The target is a bacterial protein of the ThiS family, whose members are small sulfur carriers with a ubiquitin-like fold.

Target sequence: MTVKINIPPFFQHLTGSVKIFEAGGSTVGECLNELVRQYPEIKSKLFTRNGRLLKGLNVFINGESAYPGELARPVRDGDKLHITYVMVGG

The binder is a 117-residue nanobody with three binding loops, CDR1 to CDR3.

Starting sequence: EVQLVESGGGLVQPGRSLTLSCAASGSTFANYGVGWYRQAPGKQRELVAAILGGLLLYADSVKGRFTISRDNAKNSIYLQMNSLRPEDTALYYCAREDSDEYGALYWGQGTQVTVSS

Backbone model:
Amino acid sequence: MTVKINIPPFFQHLTGSVKIFEAGGSTVGECLNELVRQYPEIKSKLFTRNGRLLKGLNVFINGESAYPGELARPVRDGDKLHITYVMVGG
Amino acid sequence: EVQLVESGGGLVQPGRSLTLSCAASGSTFANYGVGWYRQAPGKQRELVAAILGGLLLYADSVKGRFTISRDNAKNSIYLQMNSLRPEDTALYYCAREDSDEYGALYWGQGTQVTVSS
């Protein structure tokens, strides 16, 4: 299972200039946890201390918003995750 | 057509301060990730500072000296640069997240900051 995570431009200095991280897992949360395990400095950029996504952070799966309940959203082989700080919806 | 226009650059002596401004038109800075980048001659463009929701990021080389801020009423972001060093000499760019292309940024044209005796 391979899911591609686009690293936000603002964080690429923390991933050694890696722009796309390939993650395993069956949910958005599992994929992001794998990213954070590889690049621990990103943890505080994605999650609160309690393990929730930071407010203002948005996740898209293949161009569709994962809001609400982002971390539990299922993913499939070949899915693309995008992380942005753009407000989605009205 | 989002347009970002930087201003406030100039030639200053080491140890002095400058404030850069960036005004947006055609869209807003509110509700978007925003930041300042710089590019020195012969070097790659690097992140200087960013506002991402409630998160502030600074490059290690500028922490404690530079402050980014946003004024949504004026649709502008700012970079206060104190204790300037010759190494801060660069073309400074304003950037905002591009809602239509993931992983992309809108860029301004840049404003030159030169720190020299």

The site on the target combines a helical stretch, P9 to H13, with strand residues N6, Y85 and V86 and neighbours including K19, K45 and M87. Numbering runs sequentially along each chain and follows no antibody scheme. Target residues are always marked as such, and all others belong to the binder.

Every structure and every effect on binding here is computed, not measured. Each design is built on the running best and compared with it, and its changes carry forward only if it does better.

## Design 1: E101D, Y102P, G103T

In CDR3, E101 has no steady partner, Y102 lies against target F60, H82 and T84, and G103 grazes target P9. What's the predicted binding outcome of changing all three?

Result: No meaningful shift. T103 meets target N6 and forms a backbone hydrogen bond to target Q12, while P102 keeps only target H82. Gains and losses may cancel.

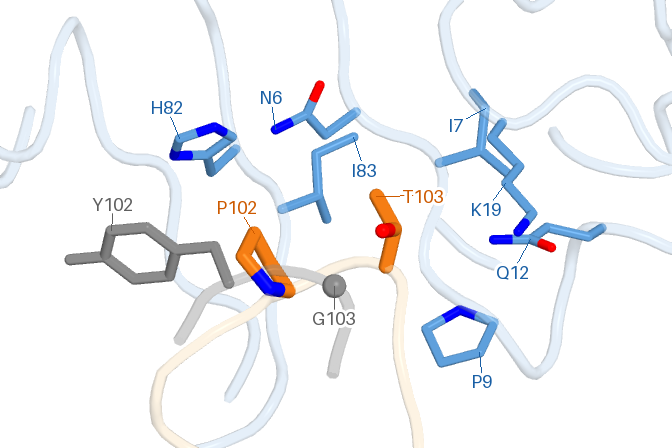
Y102P and G103T near target N6, Q12 and H82, with old side chains gray, new ones orange and target residues blue. Only one of the repeated predictions is pictured each time, with dashes for its possible hydrogen bonds; some don't hold up in repeat predictions, and the text doesn't count them.

## Design 2: V34I, E97T, S99T

E97 contacts target F10 and T84 to V86, hydrogen bonding to the backbone of target Y85 and V86. V34 brushes target F10, and S99 target V86. Is this variant predicted to bind worse than the running best?

Result: Yes, worse. It cannot be placed reliably on the target. Threonine may be too short for glutamate's hydrogen bonds, though the other changes could contribute.

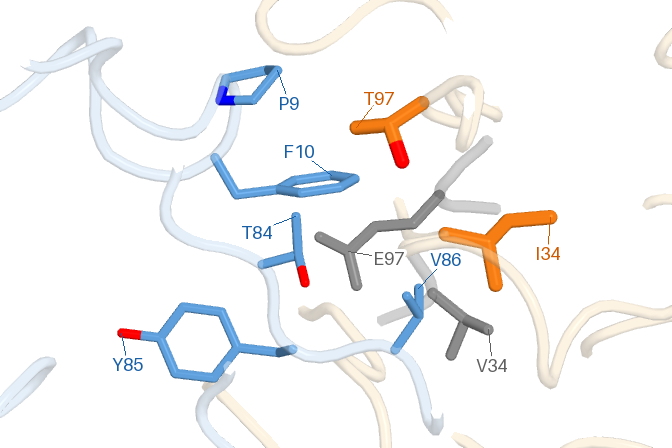
E97T and V34I beside target F10, Y85 and V86.

## Design 3: L52V, Y102P

L52 in CDR2 nestles against target F10, F11 and Y85, and Y102 against target F60, H82 and T84. Is modelled binding impaired by shrinking both?

Result: Yes, impaired. No dependable bound structure emerges, so contacts cannot say why.

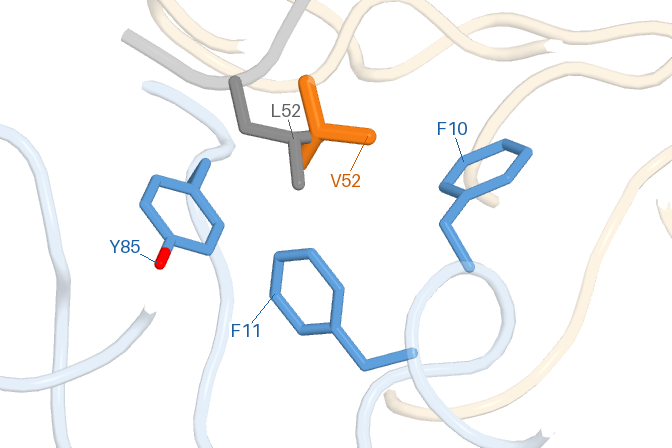
L52V among target F10, F11 and Y85.

## Design 4: N31G, L52V

L52V returns, now with a change to N31 in CDR1, which touches target M87 and shares a backbone hydrogen bond with it. What happens to predicted binding?

Result: It likely stays put. G31 loses that bond, but V52 reaches the same three aromatic rings as leucine, suggesting that the smaller hydrophobic side chain suffices.

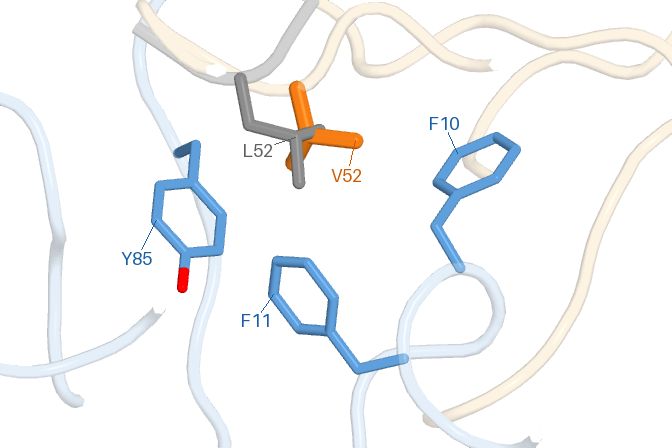
L52V with target F10, F11 and Y85.

## Design 5: L55W, E97N

L55 in CDR2 rests on target K45, and E97 bonds to the target's strand backbone. With tryptophan and asparagine there, would you expect a stronger or weaker binder?

Result: Far weaker in the prediction, with no trustworthy placement. Extra bulk at 55 or shorter reach at 97 could be responsible.

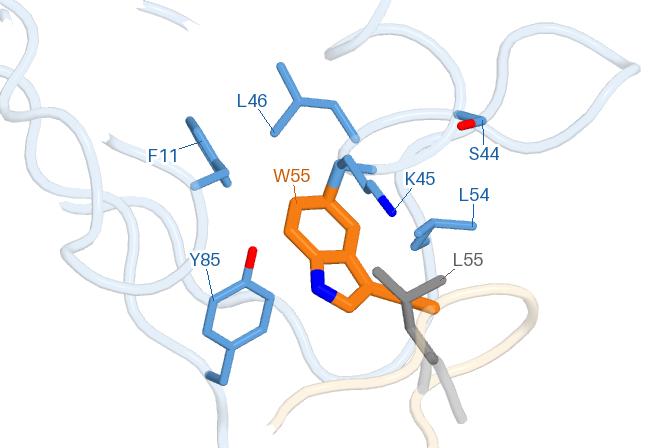
L55W near target F11, K45 and Y85.

## Design 6: N31G, L52V, G54L

N31 touches target M87, L52 sits among the target's aromatic rings, and G54 in CDR2 has no steady partner. What's the computed binding outcome of adding G54L to the pair from design 4?

Result: An improvement, and all three changes enter the running best. Binder L54 reaches target V88, I51 gains target M87, and L55 gains target F11 and target L54. Only G54L separates this from design 4, so it earns the credit in this setting, probably by widening the hydrophobic face of CDR2.

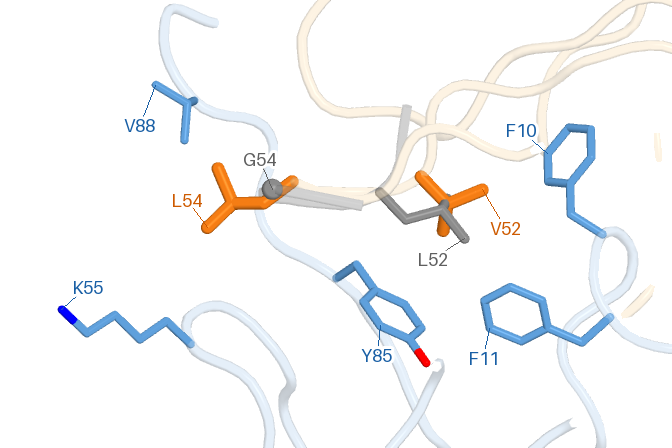
L52V and G54L with target F10, F11, Y85 and V88.

## Design 7: G103T, A104G

G103 skims target P9 and Q12, and A104 skims target P9. Is this variant predicted to bind worse than the running best?

Result: No, it is about equivalent. T103 gains target N6 and K19 and a backbone hydrogen bond to target Q12. However, Y102 lets go of target N6, so the two neighbours may compete for it.

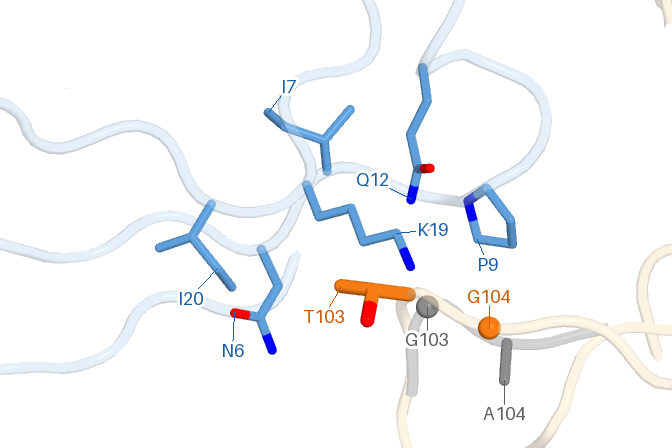
G103T and A104G near target N6, P9, Q12 and K19.

## Design 8: Y102P, G103T

In the running best, Y102 contacts target N6, H82 and I83, hydrogen bonding to the backbone of the first and last. G103 makes only glancing contact. Is modelled binding impaired by replacing them?

Result: Not at all; it's enhanced, and both changes are kept. T103 again engages target N6, K19 and Q12, while P102 only brushes target N6 to P9. Proline may shape the loop in threonine's favor. The same pair brings no gain in design 1, with E101D and the original CDR1 and CDR2, so context seems to matter.

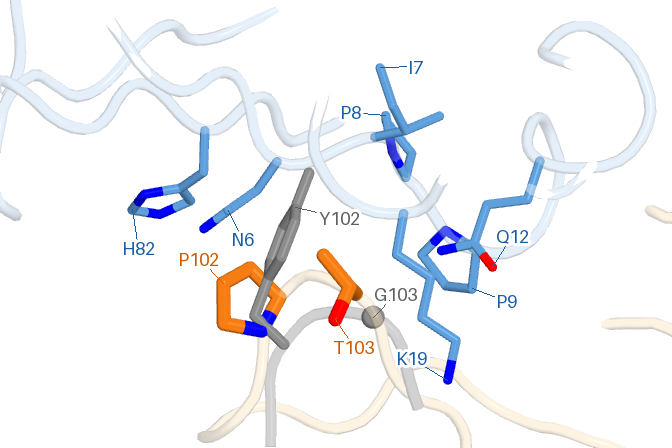
Y102P and G103T beside target N6, Q12, K19 and H82.

## Design 9: V34I, T103S

V34 in CDR1 grazes target F10, and T103 leans on target N6 and K19. What happens to predicted binding in this variant?

Result: It likely goes down. I34 still only grazes target F10. S103 keeps the bond to target Q12 and adds others to the backbone of target I7 and K19, but loses threonine's close fit. That fit may matter more, though V34I could share the blame.

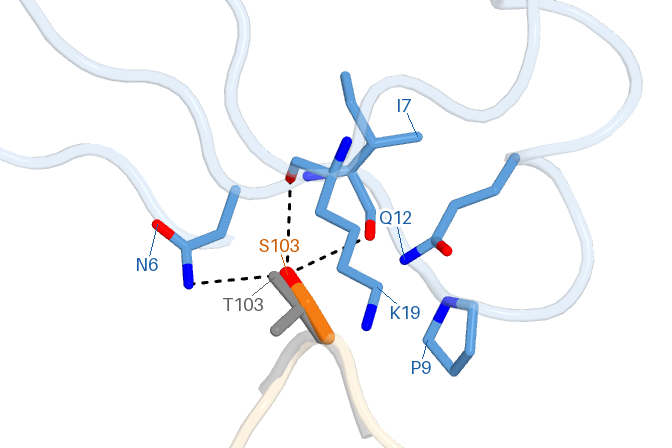
T103S with target N6, I7, Q12 and K19.

## Design 10: G35E, L54Y

G35 in CDR1 lightly touches target F10, and binder L54 now rests on target M87. Would you expect these larger residues to make a stronger or weaker binder?

Result: Much weaker, as modelled, and without a reliable pose. A charge beside target F10 is a plausible cause, but the tyrosine is not tested alone.

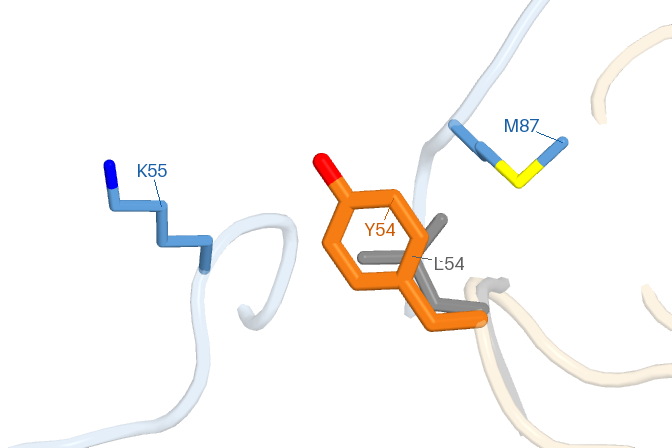
L54Y laid onto the earlier design's pose, near target K55 and M87.

## Design 11: D98S, A104G

In CDR3, D98 has no steady target contact and A104 just reaches target P9. What's the predicted binding outcome of trimming both?

Result: An improvement, making this the running best. S98 and G104 gain no partners, so contacts don't explain it. An effect on loop shape or charge is possible.

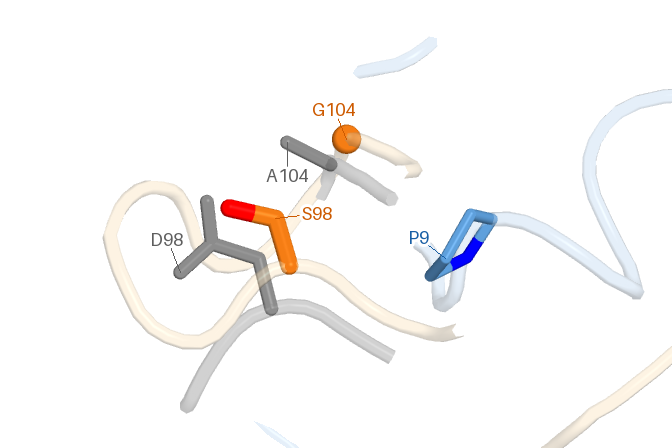
A104G and D98S, shown with target P9.

## Design 12: T103W, L105F

T103 sits against target N6 and K19, and L105 covers target P9 and F10. Is a variant with aromatic rings at both positions predicted to bind worse than the running best?

Result: Yes, far worse. No convincing complex forms, perhaps because one or both rings are too large for the space.

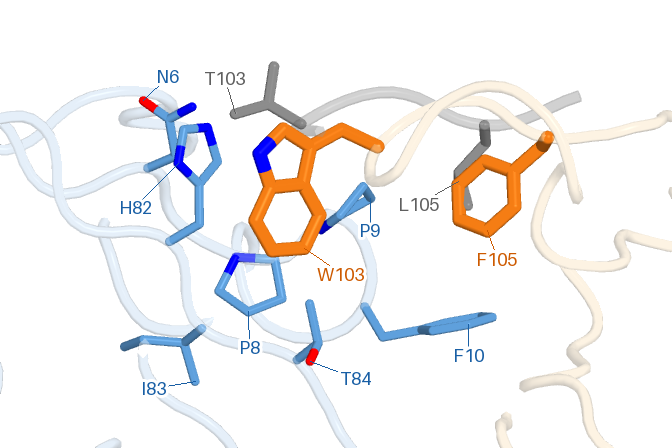
T103W and L105F near target N6, P9 and F10.

## Design 13: E97D, T103V

By now E97 contacts just target F10, while T103 holds target N6, K19 and Q12. Is computed binding impaired by these modest swaps?

Result: Yes, badly. D97 scarcely reaches target F10, and V103 retains only a light touch on target N6. Glutamate's length, threonine's hydroxyl or both appear to matter.

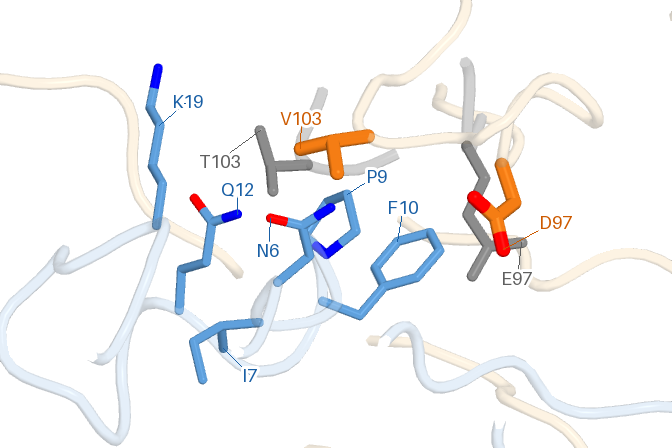
T103V and E97D with target N6, F10, Q12 and K19.

## Design 14: V52T, L57Y, L105V

All three old residues touch target F10. V52 also meets target F11 and Y85, L57 target F11 and K45, and L105 target P9. What happens to predicted binding?

Result: It likely drops sharply. T52 loses target F10, Y57 trades its partners for target H13, and V105 keeps its contacts. The pattern suggests that added polarity and bulk disrupt CDR2's hydrophobic fit.

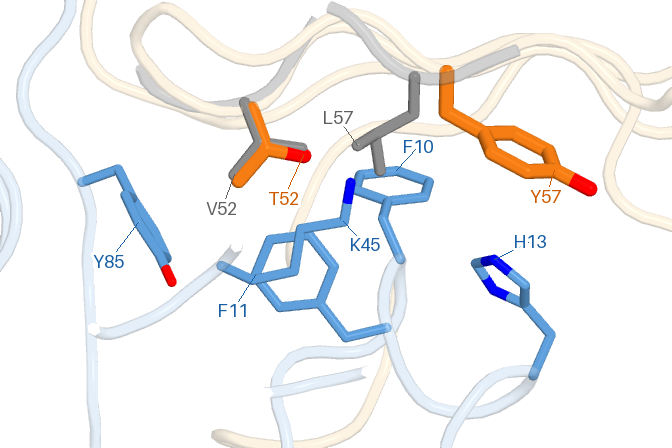
V52T and L57Y among target F10, F11, H13 and Y85.

## Design 15: V52L, T103G

V52 touches target F10, F11 and Y85, and T103 holds target N6, K19 and Q12. Would you expect restoring both starting residues to give a stronger or weaker binder?

Result: Far weaker, by prediction. L52 keeps all three rings, whereas G103 gives up threonine's contacts. That points toward position 103, without isolating it.

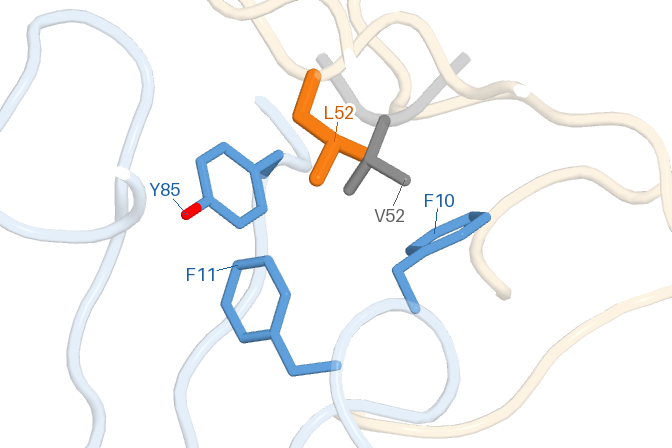
V52L against target F10, F11 and Y85.

## Design 16: G33L, G35S

Both CDR1 glycines lie just within reach of target F10. What's the modelled binding outcome of giving them side chains?

Result: A large reduction, with no reliable placement. As may happen in design 10, the added atoms could take up room that target F10 needs.

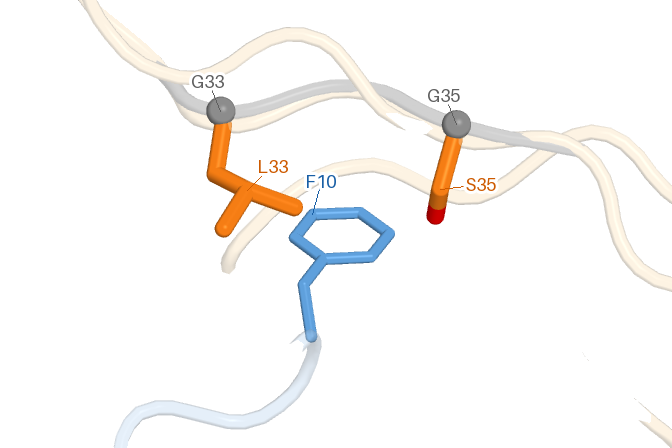
G33L and G35S laid onto the earlier design's pose, beside target F10.

## Design 17: L55Q, G104F

Binder L55 contacts the target's F11, K45, L54 and Y85, while G104 skims target P9. Is this variant predicted to bind worse than the running best?

Result: Yes, much worse. Q55 keeps only target K45, hydrogen bonding to its backbone. F104 finds no steady partner, and T103 loses its bond to target Q12. Lost hydrophobic contact and a disturbed CDR3 may both contribute.

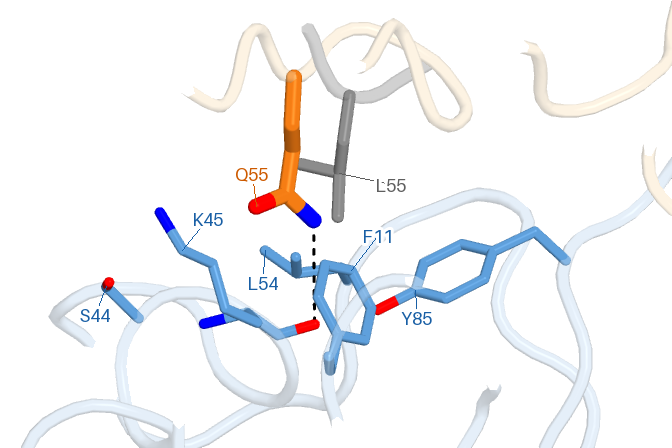
L55Q near the target's F11, K45, L54 and Y85.

## Design 18: L57V, L105I

L57 lies against target F10, F11 and K45, and L105 against target P9 and F10. Is predicted binding impaired by these similar hydrophobic replacements?

Result: Yes, severely. Both positions lose target F10, and T103 loses target K19 and its bond to target Q12. Side chains that branch nearer the backbone seem unable to reproduce the fit of the leucine pair.

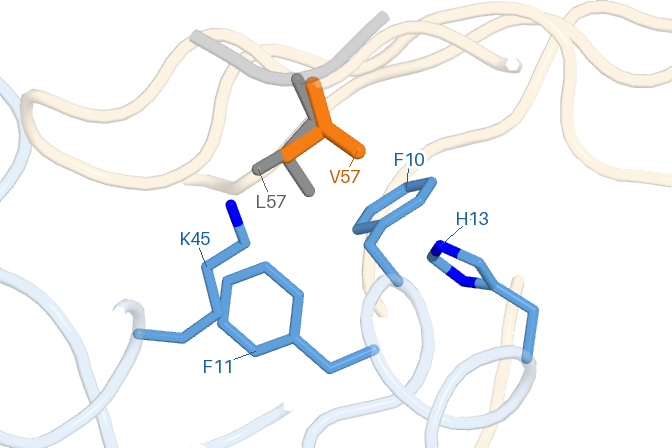
L57V with target F10, F11, H13 and K45.

## What the target wants

The overall best is design 11, which carries N31G, L52V, G54L, D98S, Y102P, G103T and A104G. It is predicted to bind far better than the start, with moderate confidence in the modelled interface.

Final sequence: EVQLVESGGGLVQPGRSLTLSCAASGSTFAGYGVGWYRQAPGKQRELVAAIVGLLLLYADSVKGRFTISRDNAKNSIYLQMNSLRPEDTALYYCARESSDEPTGLYWGQGTQVTVSS

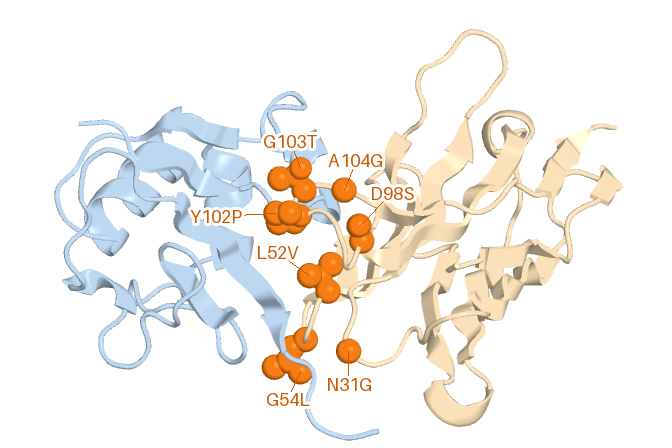
The final complex, with the target pale blue, the binder pale orange and side chains that differ from the start as orange spheres.

The predictions favor a snug, mostly hydrophobic pocket around target F10, built from framework Y37 and L47, CDR2 A50, V52 and L57, and CDR3 A95, E97 and L105. They favor glycine at 33 and 35, apparently to leave room, and glutamate at 97, since every design that shortens it fares worse.

In CDR2, aliphatic side chains do best. V52, L55 and L57 cover target F11, and leucine at binder position 54 helps although its partner varies, ending at target K55. In CDR3, the preference is for proline at 102 followed by threonine, which contacts target N6 and K19 and makes a backbone hydrogen bond to target Q12.

The predictions disfavor designs with polar replacements at 52 or 55, aromatic rings at 54, 55, 57 or 103 to 105, or even conservative swaps of the leucines at 57 and 105. These changes all come in combinations, so the case against any single one remains an inference.